Interviewer: How does a nanobody grip a surface where exposed tyrosines and small hydrophobic residues sit beside acidic side chains? That is the problem at this site on a DUF5689 domain-containing protein from Paludibacter.

The target: MKQKFVMGLMLLSVLLLSSCQKDTWRQGTLDYKFTPTTSRTGYFEERQVAYPEDISITGYANQINDFSFLGSVVEVTGDLVAGDVIRGLVIDIDGLEPYTFSNIPVYKNGEVITIADSRNNVAFYNFMMNAFNHMRNTGKQDIIVSAYLQDRYGYAVPGARVEVNIYNDLDVNVND

The starting nanobody: EVQLVESGGGLVQAGGSLRLSCVASGINYPLPFEAWYRQPPGNERDWVATINGDYPKEADSVKGRFTVSRDNAKNTLYLQMNSLEPEDTATYYCWDTINGIWGQGTLVTVSS

Co-folded model of the target and the binder:
Amino acid sequence: MKQKFVMGLMLLSVLLLSSCQKDTWRQGTLDYKFTPTTSRTGYFEERQVAYPEDISITGYANQINDFSFLGSVVEVTGDLVAGDVIRGLVIDIDGLEPYTFSNIPVYKNGEVITIADSRNNVAFYNFMMNAFNHMRNTGKQDIIVSAYLQDRYGYAVPGARVEVNIYNDLDVNVND
Amino acid sequence: EVQLVESGGGLVQAGGSLRLSCVASGINYPLPFEAWYRQPPGNERDWVATINGDYPKEADSVKGRFTVSRDNAKNTLYLQMNSLEPEDTATYYCWDTINGIWGQGTLVTVSS
Repeated sequence: MKQKFVMGLMLLSVLLLSSCQKDTWRQGTLDYKFTPTTSRTGYFEERQVAYPEDISITGYANQINDFSFLGSVVEVTGDLVAGDVIRGLVIDIDGLEPYTFSNIPVYKNGEVITIADSRNNVAFYNFMMNAFNHMRNTGKQDIIVSAYLQDRYGYAVPGARVEVNIYNDLDVNVND
Repeated sequence: EVQLVESGGGLVQAGGSLRLSCVASGINYPLPFEAWYRQPPGNERDWVATINGDYPKEADSVKGRFTVSRDNAKNTLYLQMNSLEPEDTATYYCWDTINGIWGQGTLVTVSS
């Protein structure tokens, strides 16, 4: 009689401890830093692959259970000279229709240009939201950025280091 | 002046195949990113496939049936369309991001 009661209590205690394991939502980020150099034709491209494990979160956690998109900003900078134009910029994420940009003029040497901000661009918001939904379903985010850099005379700008930075904010479900 | 000219459209029975071509002319540099779009009658233009450098990609609705490819020596983008269905009926356009231009389009009609 006592032994069966003790076994039942231990099993109940194990079940209660399992049900007390908590998860929380924390802010996380997944940032891309592309730093290609333009070719002789002014062309640049770079490919990166990210996994859910690459998401940075505040504090430490046992595992990431889920994530959802909060917002994204895209910046370009680097060896940019006033009068330069970035032409044909594409953010190409596997599983999605690529996101393309109009020509991006440079007005100041070395400026940092915000070319997309999901807070004021619904099409860009939907593109990045779908990108992170796709990442959740497939387990990776495979991304190519590419464009041409031309000067104010329309000639290629070779050998320039261009930075394309994508800053993503996520809501992340984690186990403590 | 850069121009994109599509060809290879026509009437085909369901289950048939077509190969579309898009020839780029007037360029003095390679076009590293090109795409196929289609506009069904009375509908908006839909993305079909892209090639970015050496990386082809097809939309889910045509994956396994359509294949995009490119011949850089000929400045020609291809769309191989197999197992065609009536809902593939559309005008097919090629697109170039560098110059922001569309071709004139080629009509594909798939009959039952």

Designer: It has to cover nonpolar surface without burying unpaired charges. The structures and outcomes here are all predictions, with no measured affinities behind them. Numbering runs sequentially along each chain, not by an antibody scheme. Each candidate carries swaps in the binder and is compared with the template, the best design so far.

Interviewer: What comes of N52→Q and Y55→R in CDR2, with I98→R in CDR3?

Designer: The candidate scores far below the start, which remains the template. Originally, binder N52 hydrogen-bonds to target D92 and S146, Y55 rests against target R47 and I144, and I98 meets target R87 and Y148. The candidate has no reliable placement, so contacts cannot explain the drop.

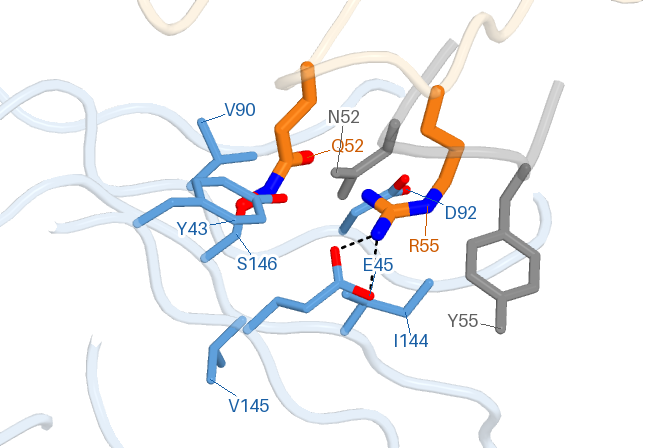
N52→Q and Y55→R, with old side chains gray, new ones orange, and target residues including E45, D92 and S146 blue. Only one of the repeated predictions is pictured each time, with dashes for its possible hydrogen bonds; the text counts only contacts that most of the models share.

Interviewer: And Y55→R with P32→A in CDR1 and G100→V in CDR3?

Designer: This underperforms in silico. Binder P32 lies against target Y43 and Y148, while G100 has no regular partner. Losing the rigid proline may matter, but the new geometry is uncertain and no swap is isolated.

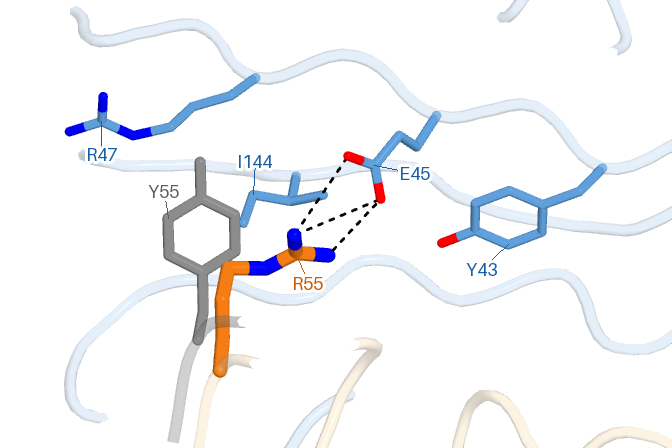
Y55→R near target Y43, E45, R47 and I144.

Interviewer: What about N52→I, G53→Y and Y55→R, all in CDR2?

Designer: The modelled interface improves greatly, and this becomes the template. Binder I52 trades hydrogen bonds for packing against target D92 and P98. Where glycine only grazed target E45, binder Y53 meets target Y43 and Y148 and hydrogen-bonds to the G88 backbone. Binder R55 keeps the contact with target I144 and adds salt bridges to E45 and D92.

The nanobody shifts, giving up some contacts from its F33 and I98. Arginine suits the acidic patch, but it also appears in both earlier candidates, so its value probably depends on the accompanying swaps.

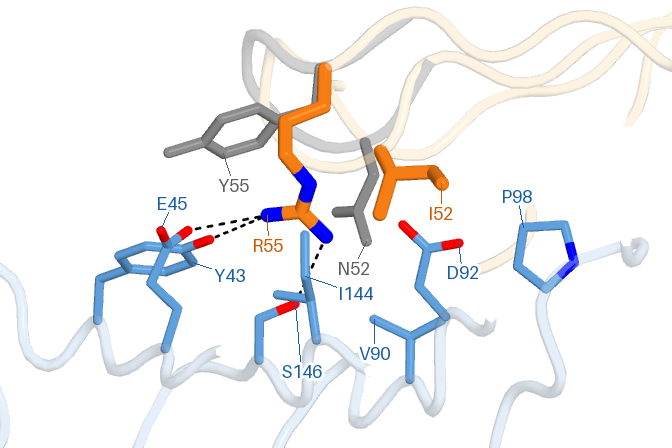
Y55→R and N52→I near target E45, D92, P98 and I144, with the old binder laid onto the new pose.

Interviewer: How do F33→Y in CDR1, I52→N and R55→T fare?

Designer: Together they are expected to hurt badly. In the template, binder F33 covers target G88, V90 and T100. The swaps make positions 33 and 52 more polar and remove the charge at 55. Any of these could contribute, and no dependable complex emerges.

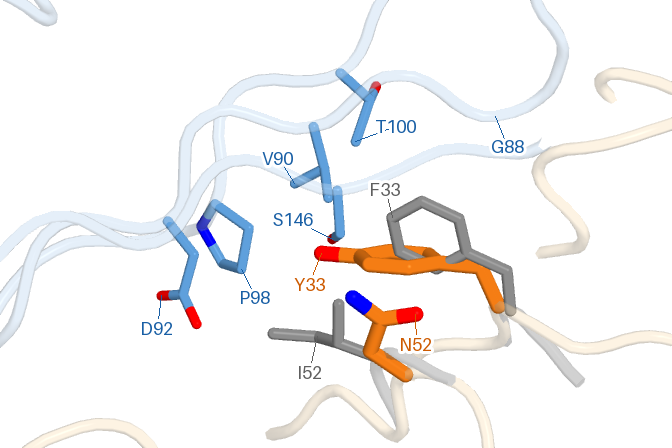
F33→Y and I52→N laid onto the template's pose, near target V90, D92, P98 and T100.

Interviewer: What does K57→T in CDR2 do alone?

Designer: The modelled interface deteriorates sharply. Binder K57 forms a salt bridge with target D92 and hydrogen-bonds to the backbones of I93 and L96, whereas threonine just leans on target P98. A new salt bridge from binder K63 to target D94 apparently cannot replace that long, charged anchor.

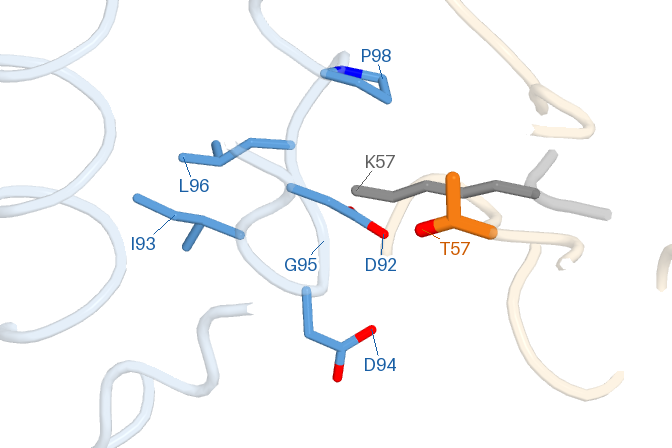
K57→T beside target D92, I93, L96 and P98.

Interviewer: Take Y53→W, R55→N and I98→L.

Designer: That candidate is much less likely to bind, by the model. It lacks the tyrosine hydroxyl at 53 and the charge that pairs with target E45 and D92; binder I98 only brushes the target in this template. Without a trustworthy pose, the cause stays open.

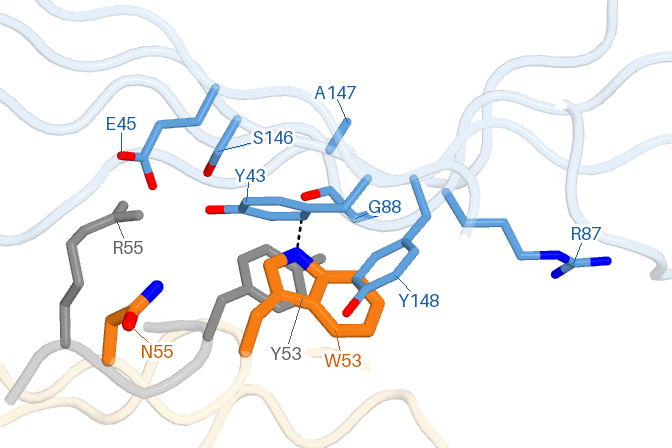
Y53→W and R55→N near target Y43, E45, G88 and Y148.

Interviewer: And I52→W, Y53→W and R55→M?

Designer: It scores far below the template, with no settled placement. Adjacent tryptophans may crowd the target's strands, and methionine offers length without arginine's charge, but these are inferences.

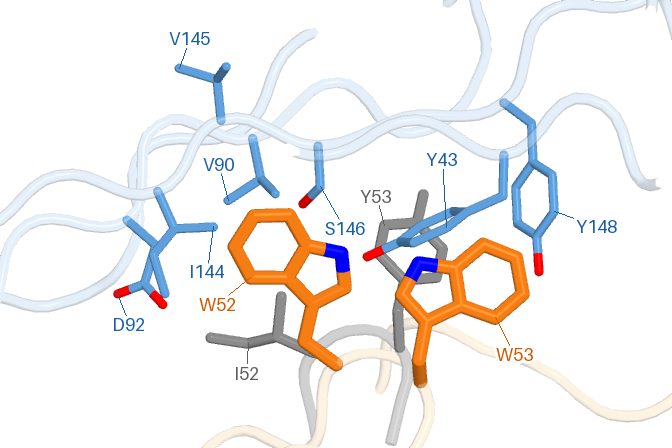
Y53→W and I52→W laid onto the template's pose, near target Y43, V90, D92 and Y148.

Interviewer: What happens with K57→E?

Designer: It underperforms severely in silico. The new contacts are unclear, but glutamate would bring negative charge toward target D92 and nearby backbone carbonyls. With the threonine result, that suggests this spot needs a positive hydrogen-bond donor.

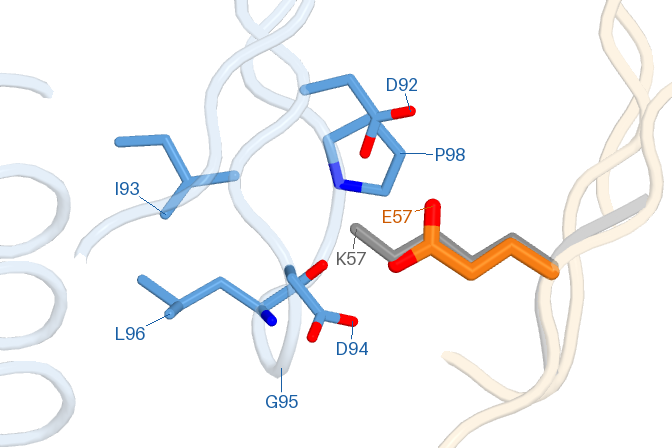
K57→E laid onto the template's pose, near target D92, I93, D94 and L96.

Interviewer: How about T97→A in CDR3?

Designer: It scores above the template and takes its place. Binder T97 touches target T100, while alanine has no lasting contact. The gains appear elsewhere: binder Y29, L31 and Y53 pick up target Y148, Y43 and A147, respectively. Perhaps the smaller side chain lets the other loops settle closer.

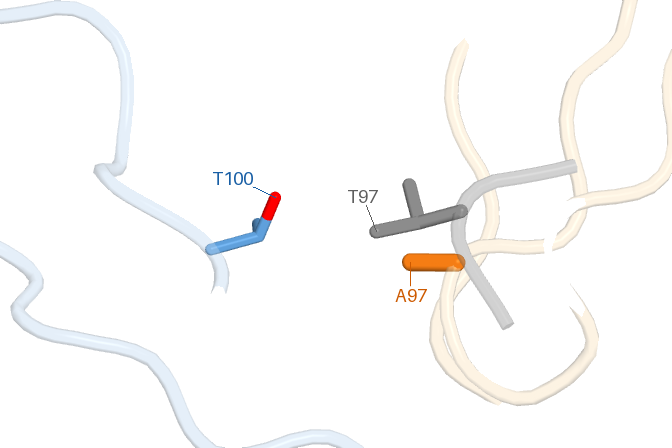
T97→A beside target T100.

Interviewer: What of Y29→F in CDR1, T50→R in CDR2 and I98→N?

Designer: The model makes binding much less likely. In the template, binder Y29 lies against target R87 and Y148, I98 also meets target Y148, and T50 skims target P98. Lost packing or a crowded arginine could be responsible, but the pose is too uncertain to tell.

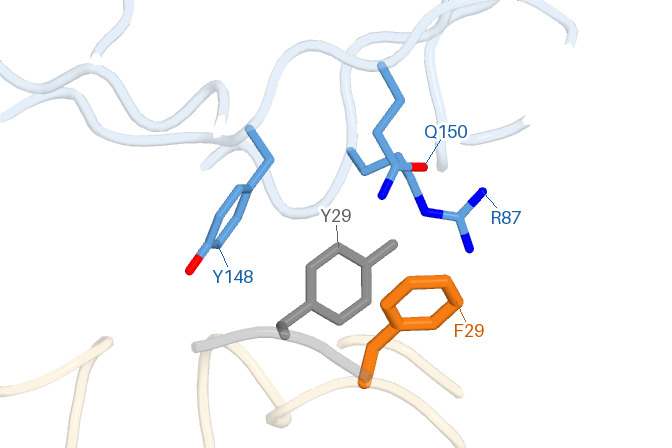
Y29→F near target R87, Y148 and Q150.

Interviewer: And I98→V by itself?

Designer: That swap is expected to hurt considerably. Isoleucine reaches target Y148, while valine, one carbon smaller, merely grazes target G88. Hydrophobicity without the reach seems insufficient.

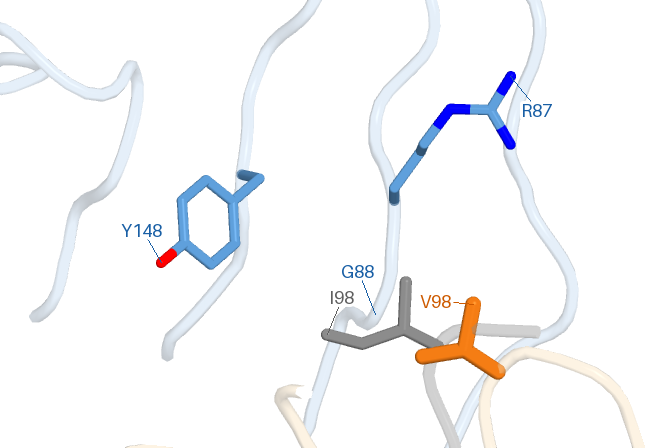
I98→V near target R87, G88 and Y148.

Interviewer: What about I98→D?

Designer: The modelled interface deteriorates markedly. Aspartate gains a salt bridge to target R87, and binder F33 and Y37 add packing. However, target Y148 loses its packing with binder positions 29, 30 and 98. Covering that ring appears to matter more than the new charge pair.

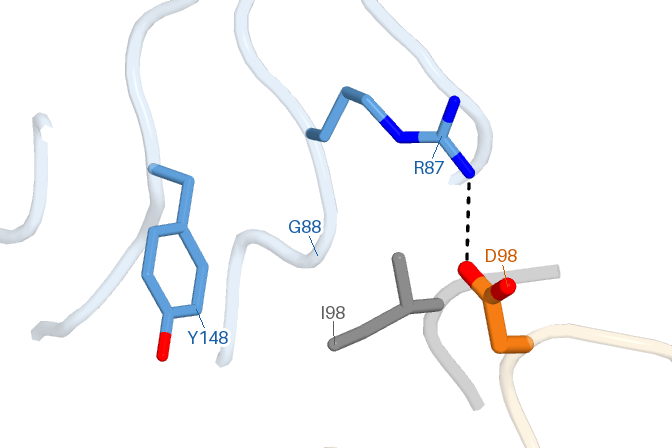
I98→D near target R87, G88 and Y148.

Interviewer: How does R55→I compare?

Designer: It falls far below the template in silico. Here binder R55 bridges to target E45 and D92, hydrogen-bonds to Y43 and S146, and rests on I144. Isoleucine's side chain cannot make those polar bonds, which plausibly explains why no convincing complex forms.

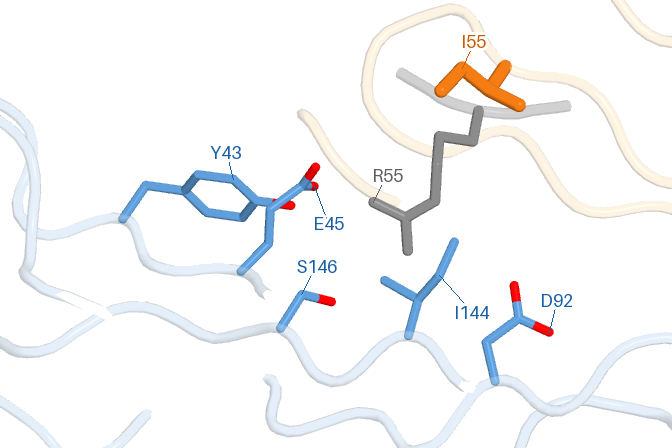
R55→I among target Y43, E45, D92, I144 and S146.

Interviewer: And Y53→R?

Designer: It underperforms heavily in silico. Binder Y53 spans target Y43, S146, A147 and Y148 and bonds to the G88 backbone. Arginine keeps target Y43 and hydrogen-bonds to Y148, but binder Y29 and P30 lose packing. New contacts from binder P32 and T50 seemingly do not compensate.

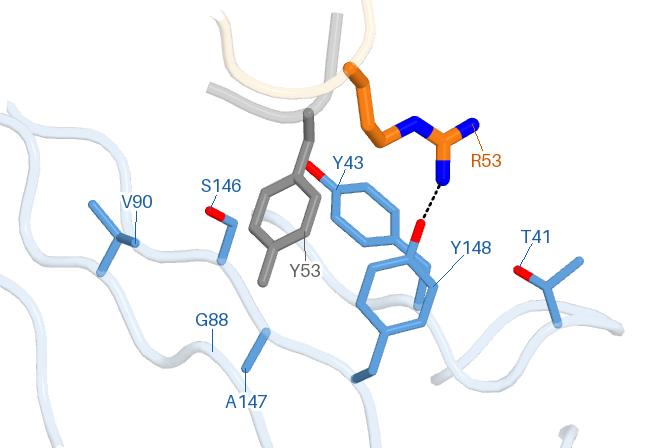
Y53→R near target Y43, G88, S146, A147 and Y148.

Interviewer: What does Y53→N give?

Designer: This candidate also scores far below the template. Asparagine retains only target Y43, and binder Y29, P30 and L31 each lose a contact. Both replacements suggest that the tyrosine fills this space and helps seat CDR1.

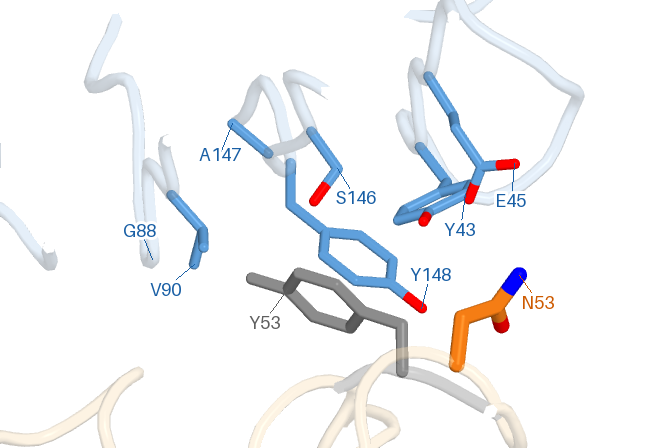
Y53→N near target Y43, G88, S146, A147 and Y148.

Interviewer: Which design is best overall?

Designer: The one carrying N52→I, G53→Y, Y55→R and T97→A. It far outperforms the start in silico, and its interface is predicted with confidence.

Its sequence: EVQLVESGGGLVQAGGSLRLSCVASGINYPLPFEAWYRQPPGNERDWVATIIYDRPKEADSVKGRFTVSRDNAKNTLYLQMNSLEPEDTATYYCWDAINGIWGQGTLVTVSS

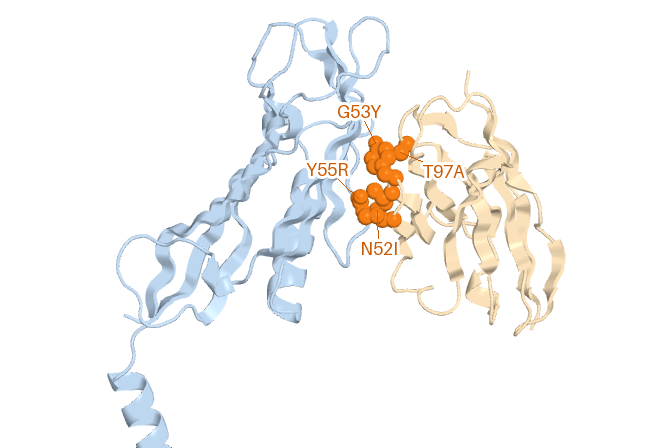
The final complex, with the target pale blue, the binder pale orange, and side chains that differ from the start as orange spheres.

Interviewer: So what does this target want from a binder?

Designer: The predictions favor long, positive side chains facing the acidic patch: binder R55 for target E45 and D92, and binder K57 for target D92 and the neighboring backbone. They favor covering target Y43 and Y148 with tyrosine at binder position 53, isoleucine at 98, and CDR1 residues 29 to 31.

Binder F33, I52 and framework W47 supply further packing around target V90, L96 and P98, though no single swap isolates their contributions. At binder position 97, small alanine is preferred to threonine.

The predictions argue against removing either positive charge, replacing binder Y53 with a nonaromatic polar residue, shortening binder I98, or trading the packing around target Y148 for an extra salt bridge.